A nanobody against Fervidibacillus sporulation initiation phosphotransferase B

A tyrosine stands out on one helix of sporulation initiation phosphotransferase B from Fervidibacillus, offering both an aromatic ring and a hydroxyl group that can form hydrogen bonds. The surface around it is the site for this binder, a nanobody of 114 residues. Every structure and every verdict on binding here is computed, and none is measured.

Target sequence, possibly one domain of the protein: MKNWEPIELLRHVRHEWLNKLQLIQSYLSVGNEKRALEIIDETIFECKQEANLSNLPFRKLSTFLLTYPFQTYPILLKYEVNGDGTADGTLDEKLFSWFQQFLKNMNEVVSIGEENELYIMMEVMNKQIRIFIHFTGLIRDSKRIEFFLKQTEDFFTIENVQFNHETLQFSLVV

Starting binder: QVQLVETGGGLVQPGGSLRLSCTASGFTVSKKIMTWYRQAPGKQRELVAVIDGPDDTANYTDSVRGRFTISRDNTKNMVYLQMNSLKPEDTAVYYCNVHGSDSWGQGTQVTVSS

Predicted complex (target, then binder):
């Protein structure tokens, strides 16, 4: 995990906000108020998910996911955090290590220049965590991902695996 | 790296037509928010048209709506601006861009003059 200086993080956060505000301004400039409002609603939703993620007792995992967009990767990361946020904080290191390796492998096997998107939904309720993973894009090395998922079974229960060159879906029961 | 190359500008009489092309490299234009801007001498760069989403929904400023059409060809990784019924006030350097990028091409000059 990269060590971030606080001022460096603030610059990235400002840049992300400027991008969103400029997009809203653009749609207002072309008279498309409906699209501007949709972007506002999306931004509010994303900020709420960031808050939910940062409130989990997973300092390492949350920092890793929150700062992932500040580096240039071929995969666009999106996430949701649902539930009451009650979780066993001792899982932080295990989840962080798994996600770090998962994203490392995924970023190395996807086709650069394609629209690669990874959606992560965490259901965190009653001290239980279920994580839903949905990738769309183009995967160049399916065998490397198959091997990684096989190794994952030593650490977590994997459910509902669906997998081809363009999609990867599964759930983790932690 | 993001690179954008605009072509297709030129000198045209009022009422004429031009088609601008934008060749993109370092990213795919598919499903991105792509824009055309223009900058007249002594003025700030202004937004002209936006194409967005998987449905290629297009939007235009009032001054060009009905006369200009933004489109894209995902197989060629290109974005277009068809400009019809050109007016002297459309004279400007035209730039394409992808939302979120600080990288700008050289632009292409459009001059509408009798």

Numbering runs sequentially along each chain, without an antibody scheme. The tyrosine is the target's Tyr27. Its helical neighbours include Asn19, Gln22, Leu23, Ser26, Val30 and Arg35, while Asn32, Gly113 and Glu115 lie in loops. All substitutions are in the binder, and each trial is made from and compared with the parent, the best design so far.

1. Q: Suppose someone swaps in p.Ser30Arg/p.Ala58Gly. Is that an upgrade for binding? A: Yes, a predicted upgrade. Binder position 30, in CDR1, only grazes the target's Glu115, whether as serine or arginine. Position 58, in CDR2, has no lasting contact either way. A positive charge near the glutamate or a more flexible CDR2 might help, but the contacts do not explain the gain. Both substitutions are carried forward.

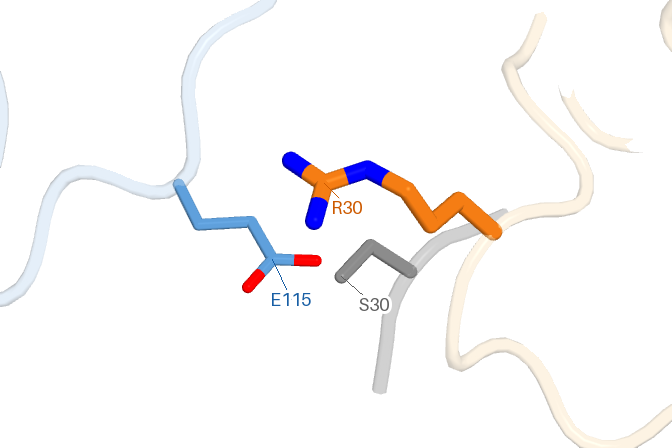
The site of p.Ser30Arg and target Glu115, with the old side chain gray, the new one orange and target residues blue, as in all the close-ups. Here and below, any dashes link polar atoms that lie close in one sampled model; a bond that most other predictions lack is treated as absent in the text.

2. Q: Does p.Arg30His/p.Asn59Leu/p.His99Tyr/p.Gly100Tyr bind more tightly or more loosely than the parent? A: Far more loosely, by prediction, and the variant cannot be placed reliably on the target. In the parent, CDR2's Asn59 rests on target Val30 and hydrogen-bonds to target Asn32, a bond that leucine's side chain cannot make. CDR3's His99 bonds to the backbone of target Asn19 and lies against Gln22 and Leu23. Tyrosines at 99 and 100 may crowd that helix. The loss of binder Arg30 could also contribute, so no single cause can be assigned. The parent stays.

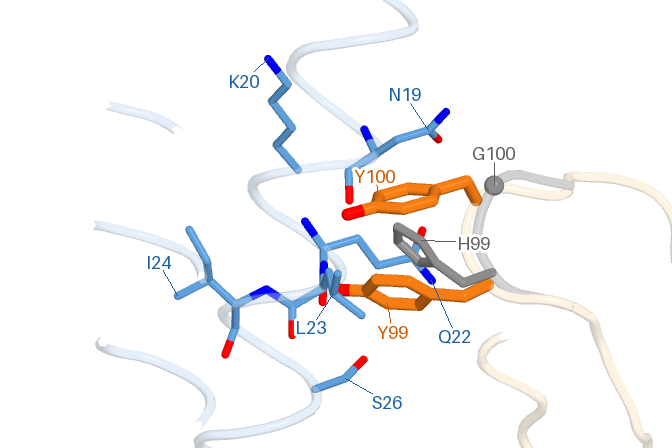
The p.His99Tyr/p.Gly100Tyr substitutions, laid onto the parent's pose, near target Asn19, Gln22, Leu23 and Ser26.

3. Q: Does the binder bind better or worse after p.Arg30Asn/p.Ile33Ala? A: Much worse, the prediction says, with no dependable binding position. The parent's Ile33, in CDR1, meets target Leu23 in a hydrophobic contact, and alanine offers much less surface for it. Asparagine also removes the positive charge near target Glu115. The shortened Ile33 is the likelier cause, since binder Arg30 makes only a glancing contact, but the two are not separated. Neither is kept.

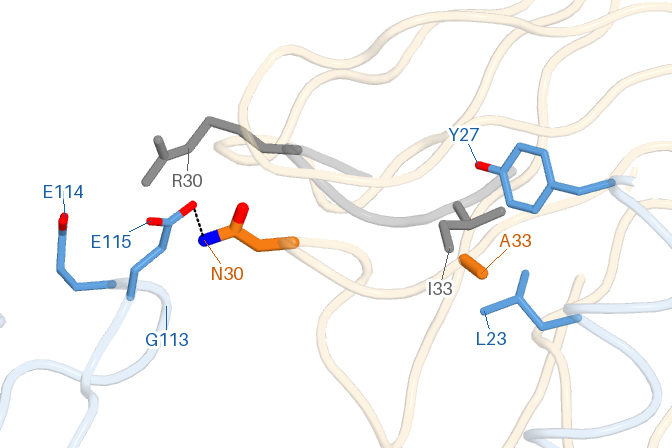
The p.Arg30Asn/p.Ile33Ala substitutions with target Leu23, Tyr27 and Glu115.

4. Q: Does p.Asn59Asp/p.His99Leu strengthen the binder's hold on the target? A: No, predicted binding gets far weaker, and no trustworthy complex emerges. Aspartate resembles asparagine in shape, but it cannot donate a hydrogen bond to target Asn32 and would put a charge beside target Val30. Leucine could suit target Leu23, yet it gives up histidine's bond to the Asn19 backbone. Altering polar contacts at both ends of the patch may be too much. The parent is unchanged.

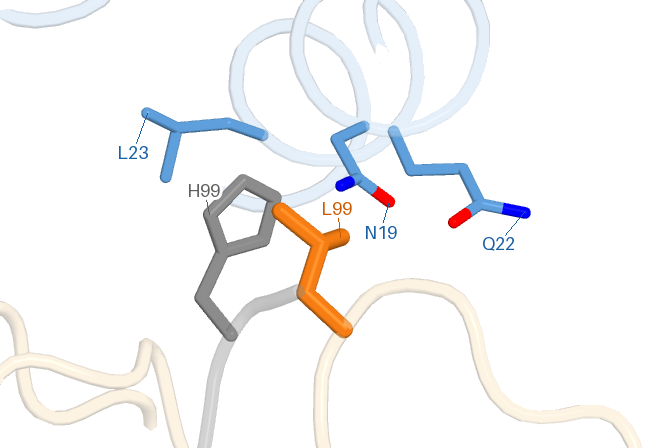
The p.His99Leu substitution beside target Asn19, Gln22 and Leu23.

5. Q: Which way does affinity move with p.Thr28Met/p.Val50Ile/p.Thr57Ser/p.Asp102Ser? A: Upward, as computed. Valine at CDR2 position 50 touches only target Tyr27, whereas isoleucine, one carbon larger, also reaches Ser26 and Val30. Binder Asp52 meanwhile stops packing against Tyr27 but keeps its hydrogen bond to it. Met28 brushes target Gly113, where the parent's threonine has no stable contact. Position 57 stays clear of the target, and Ser102 drops aspartate's faint contact with target His15. Fuller packing by Ile50 is a plausible reason for the gain, though it is not isolated. All four substitutions enter the new parent.

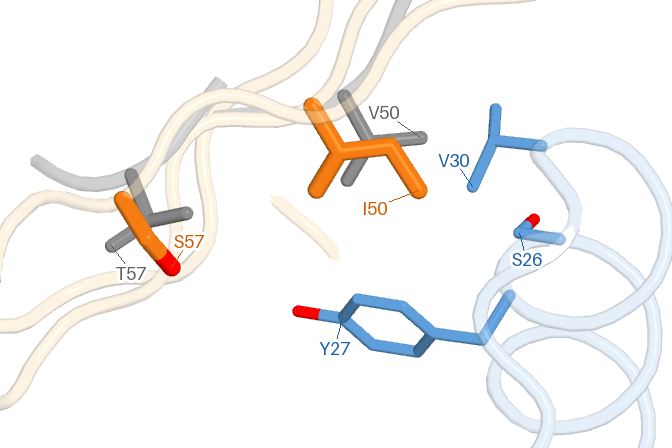
The p.Val50Ile/p.Thr57Ser substitutions, with target Ser26, Tyr27 and Val30.

6. Q: Should p.Ile33Glu/p.Ile50Glu/p.Asp52Leu/p.Asn59Leu be a priority when choosing binders to make? A: No, predicted binding falls steeply, and the variant finds no convincing fit. The glutamates put negative charges where isoleucines cover target Leu23, Tyr27 and Val30. The leucines remove Asp52's hydrogen bond to Tyr27 and salt bridge to target Arg35, along with Asn59's bond to target Asn32. Charged groups now face greasy ones and greasy groups face polar ones, which probably accounts for the loss. The parent stays.

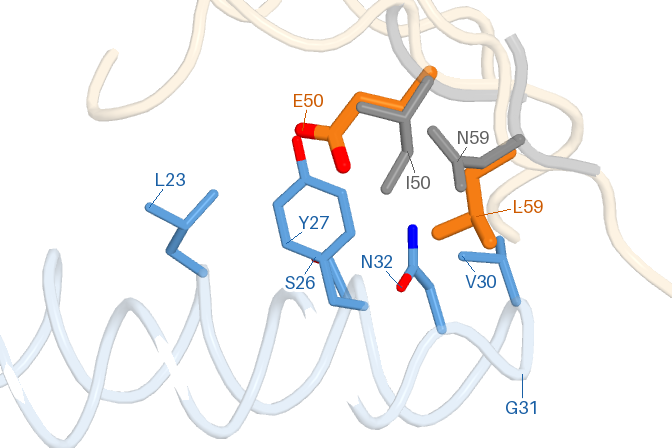
The p.Ile50Glu/p.Asn59Leu substitutions, laid onto the parent's pose, near target Ser26, Tyr27, Val30 and Asn32.

7. Q: Suppose p.Ile33Ala/p.Asp52Arg goes in. Is that an upgrade? A: No, a large predicted downgrade, and the binder shifts on the target. Ala33 still touches target Leu23. Arg52 lacks aspartate's bond to Tyr27 and brings a like charge close to target Arg35, while reaching Leu23 and Ile39 and forming a salt bridge with Glu42. Binder Arg30 and Lys31 gain hydrogen bonds to the backbones of target Pro74 and Tyr73, respectively, and binder Pro54 meets Glu115. However, Lys31 leaves Glu115, and both Ile50 and Asn59 leave target Val30. Charge repulsion may drive the shift, and the new contacts evidently do not compensate. Neither substitution is kept.

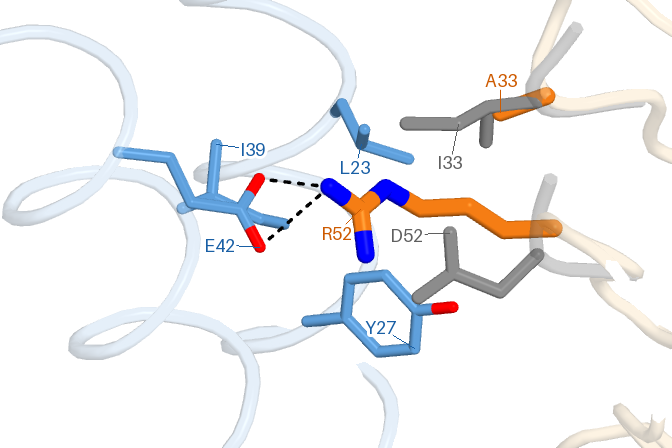
The p.Ile33Ala/p.Asp52Arg substitutions, with the parent laid onto the new pose, near target Leu23, Tyr27, Ile39 and Glu42.

8. Q: Does p.Lys31Arg/p.Ile33Leu bind more tightly or more loosely than the parent? A: More loosely, in the model. In CDR1, Arg31 keeps lysine's contact with target Glu115 and adds a salt bridge. Leu33 keeps the contact with target Leu23 and also reaches Tyr27. These contacts do not explain the decline, and they show that a richer-looking interface need not be predicted to bind better. The parent stays.

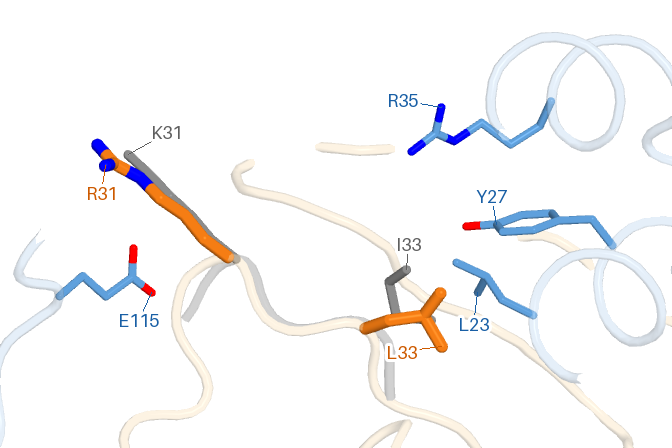
The p.Lys31Arg/p.Ile33Leu substitutions with target Leu23, Tyr27, Arg35 and Glu115.

9. Q: Is binding better or worse after p.Ile50Val/p.His99Phe? A: Worse, by prediction. Back at valine, position 50 loses target Ser26 and Val30 and retains only Tyr27. Phe99 lies against target Gln22 and Leu23 but loses histidine's contact and hydrogen bond with Asn19. Binder Asp52 and Asn59 gain packing against target Tyr27 and Asn32, respectively, apparently too little to compensate. The result fits a preference for Ile50, though the change at 99 could equally be responsible. Neither is kept.

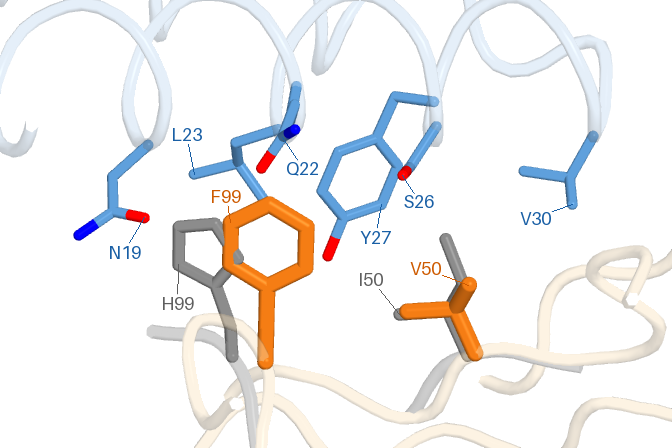
The p.Ile50Val/p.His99Phe substitutions along target Asn19, Gln22, Leu23, Ser26, Tyr27 and Val30.

10. Q: Does p.Lys31Tyr/p.Ile50Gln strengthen the hold on the target? A: No, computed binding weakens greatly, and the binder's placement becomes uncertain. Tyrosine removes a positive side chain lying against target Glu115. Glutamine puts a polar amide where Ile50 covers the target's Tyr27 ring and Val30, surfaces that offer little to replace the amide's hydrogen bonds with water. Either change could contribute. The parent stays.

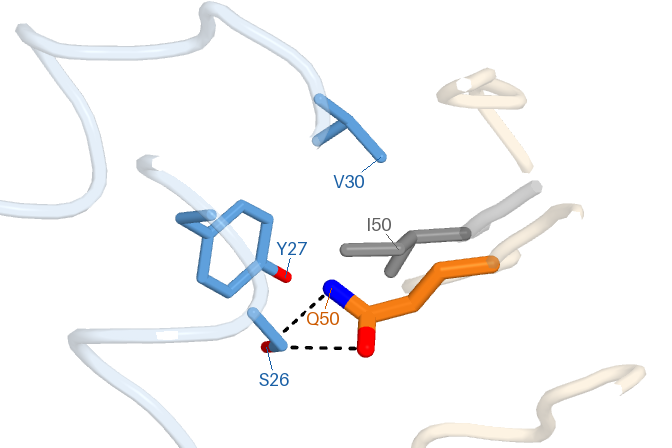
The p.Ile50Gln substitution facing target Ser26, Tyr27 and Val30.

11. Q: Which way does affinity move with p.Ile50Gly/p.Gly100Ser? A: Sharply downward, as predicted, with no reliable docked arrangement. Glycine removes the entire side chain that spans target Ser26, Tyr27 and Val30, probably leaving a hollow. Serine is a modest addition at 100, where the parent only skims target His15 and Asn19. Position 50 is thus the stronger suspect. Neither substitution is carried forward.

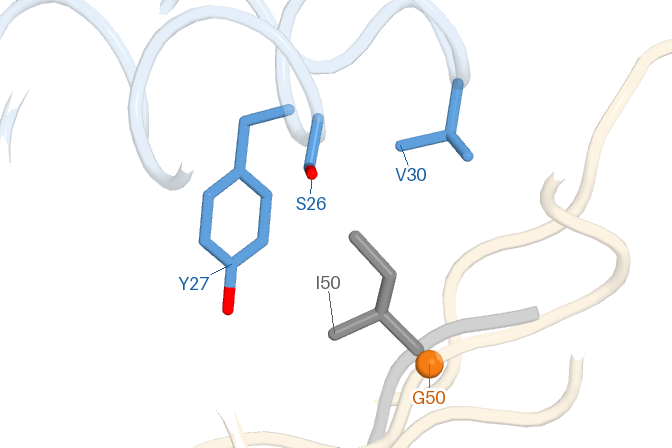
The p.Ile50Gly substitution, laid onto the parent's pose, by target Ser26, Tyr27 and Val30.

12. Q: Should p.Ile33Met/p.Asp52Ser be a priority to make? A: No, expected binding drops a long way, and the complex cannot be modelled with confidence. Methionine remains hydrophobic but is longer and more flexible than the isoleucine against target Leu23. Serine cannot form Asp52's salt bridge with target Arg35 and may be too short to bond to Tyr27. Both changes plausibly loosen the interface. The parent stays.

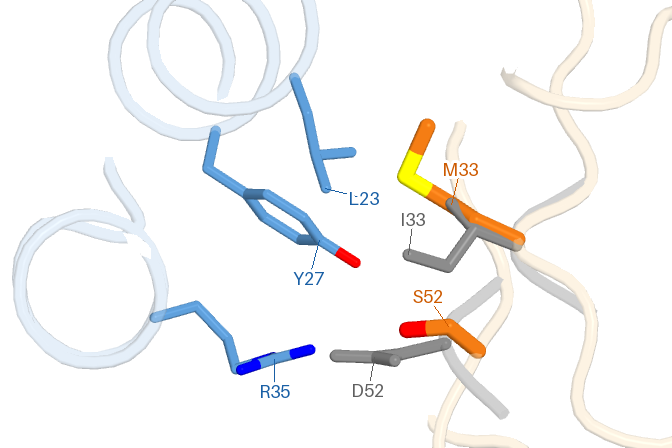
The p.Ile33Met/p.Asp52Ser substitutions, laid onto the parent's pose, near target Leu23, Tyr27 and Arg35.

13. Q: Suppose someone introduces p.Asp52Glu/p.Asn59Pro. Is that an upgrade? A: No, a predicted downgrade. Glu52 preserves the hydrogen bond to target Tyr27 and the salt bridge to Arg35, but not aspartate's close packing against that arginine. Pro59 touches target Tyr27, Val30 and Asn32 but cannot hydrogen-bond to Asn32, and binder His99 gains contact with target Gln22. Keeping the acid may be why this loss is smaller than with the other replacements at 52, while the missing bond or proline's backbone constraint may explain the deficit. Neither is kept.

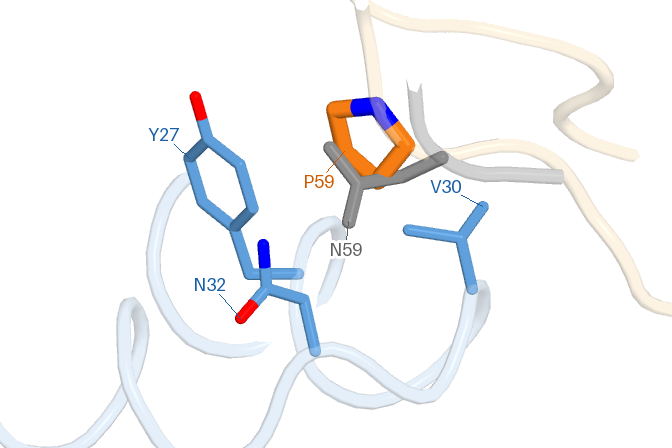
The p.Asn59Pro substitution beside target Tyr27, Val30 and Asn32.

14. Q: Does p.Ile50Arg/p.Asn59Ala bind more tightly or more loosely than the parent? A: Much more loosely, according to the prediction, which yields no settled binding position. Arginine puts a long, charged side chain where isoleucine fits against target Ser26, Tyr27 and Val30. Alanine removes the amide that bonds to target Asn32. Both of the parent's residues touch target Val30, so its cover is probably disturbed from two sides. The parent stays.

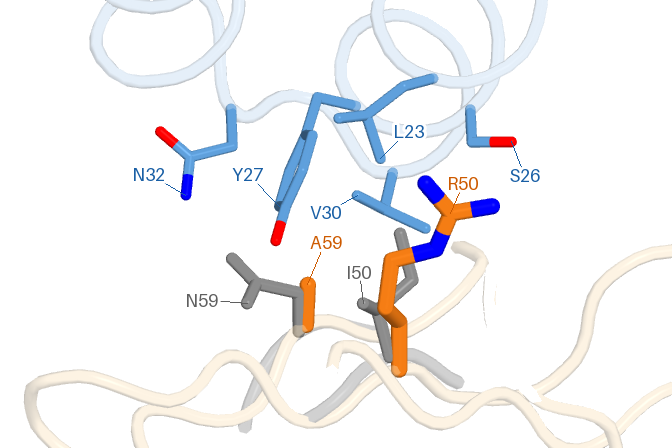
The p.Ile50Arg/p.Asn59Ala substitutions, laid onto the parent's pose, near target Ser26, Tyr27, Val30 and Asn32.

15. Q: Is binding better or worse after p.Pro54Ala/p.Gly100Pro? A: Better, by prediction. CDR2 position 54 has no persistent target contact before or after. In CDR3, Gly100 lightly touches target His15 and Asn19, and Pro100 only Asn19. Neighbouring His99 still meets target Leu23 but no longer shows its bond to Asn19. The contacts do not explain the gain. Proline may steady CDR3, or alanine may let CDR2 relax. Both substitutions are carried forward.

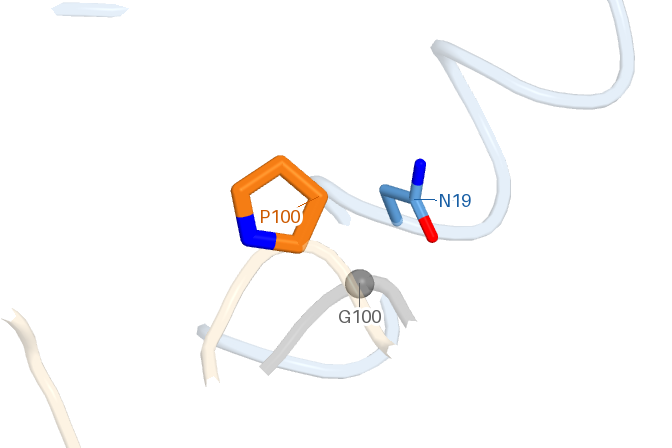
The p.Gly100Pro substitution near target Asn19.

The design from trial 15 is the best overall, combining the substitutions of trials 1, 5 and 15. It is predicted to bind far better than the starting binder, with moderate confidence in the modelled interface.

Final binder: QVQLVETGGGLVQPGGSLRLSCTASGFMVRKKIMTWYRQAPGKQRELVAIIDGADDSGNYTDSVRGRFTISRDNTKNMVYLQMNSLKPEDTAVYYCNVHPSSSWGQGTQVTVSS

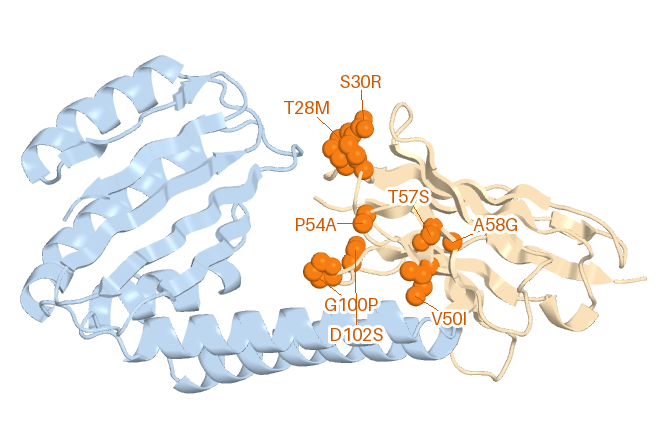
The whole final complex, with the target pale blue, the binder pale orange and side chains that differ from the start as orange spheres.

What does this target want from a binder? Because the substitutions always come in groups, preferences at single positions are inferences. The predictions favor branched hydrophobic side chains at the centre, with Ile33 on target Leu23 and Ile50 across target Ser26, Tyr27 and Val30. Around them, they favor a short acid, Asp52, for target Tyr27 and Arg35, a neutral amide, Asn59, for target Val30 and Asn32, and His99 against Leu23. Binder Lys32 forms a salt bridge with target Glu115, while framework Leu47 rests on target Ser26 and framework Arg65 bonds to the backbone of target Val30. These three are present from the start and never varied.

The predictions disfavor variants with a charged, polar or missing side chain at 50, a shortened or charged one at 33, or a neutral or positive one at 52. Even conservative replacements at 33, 52, 59 and 99 appear only in designs predicted to bind less well. The predictions favor keeping that core, filling position 50 with isoleucine, and exploring loop positions that have little direct contact with the target.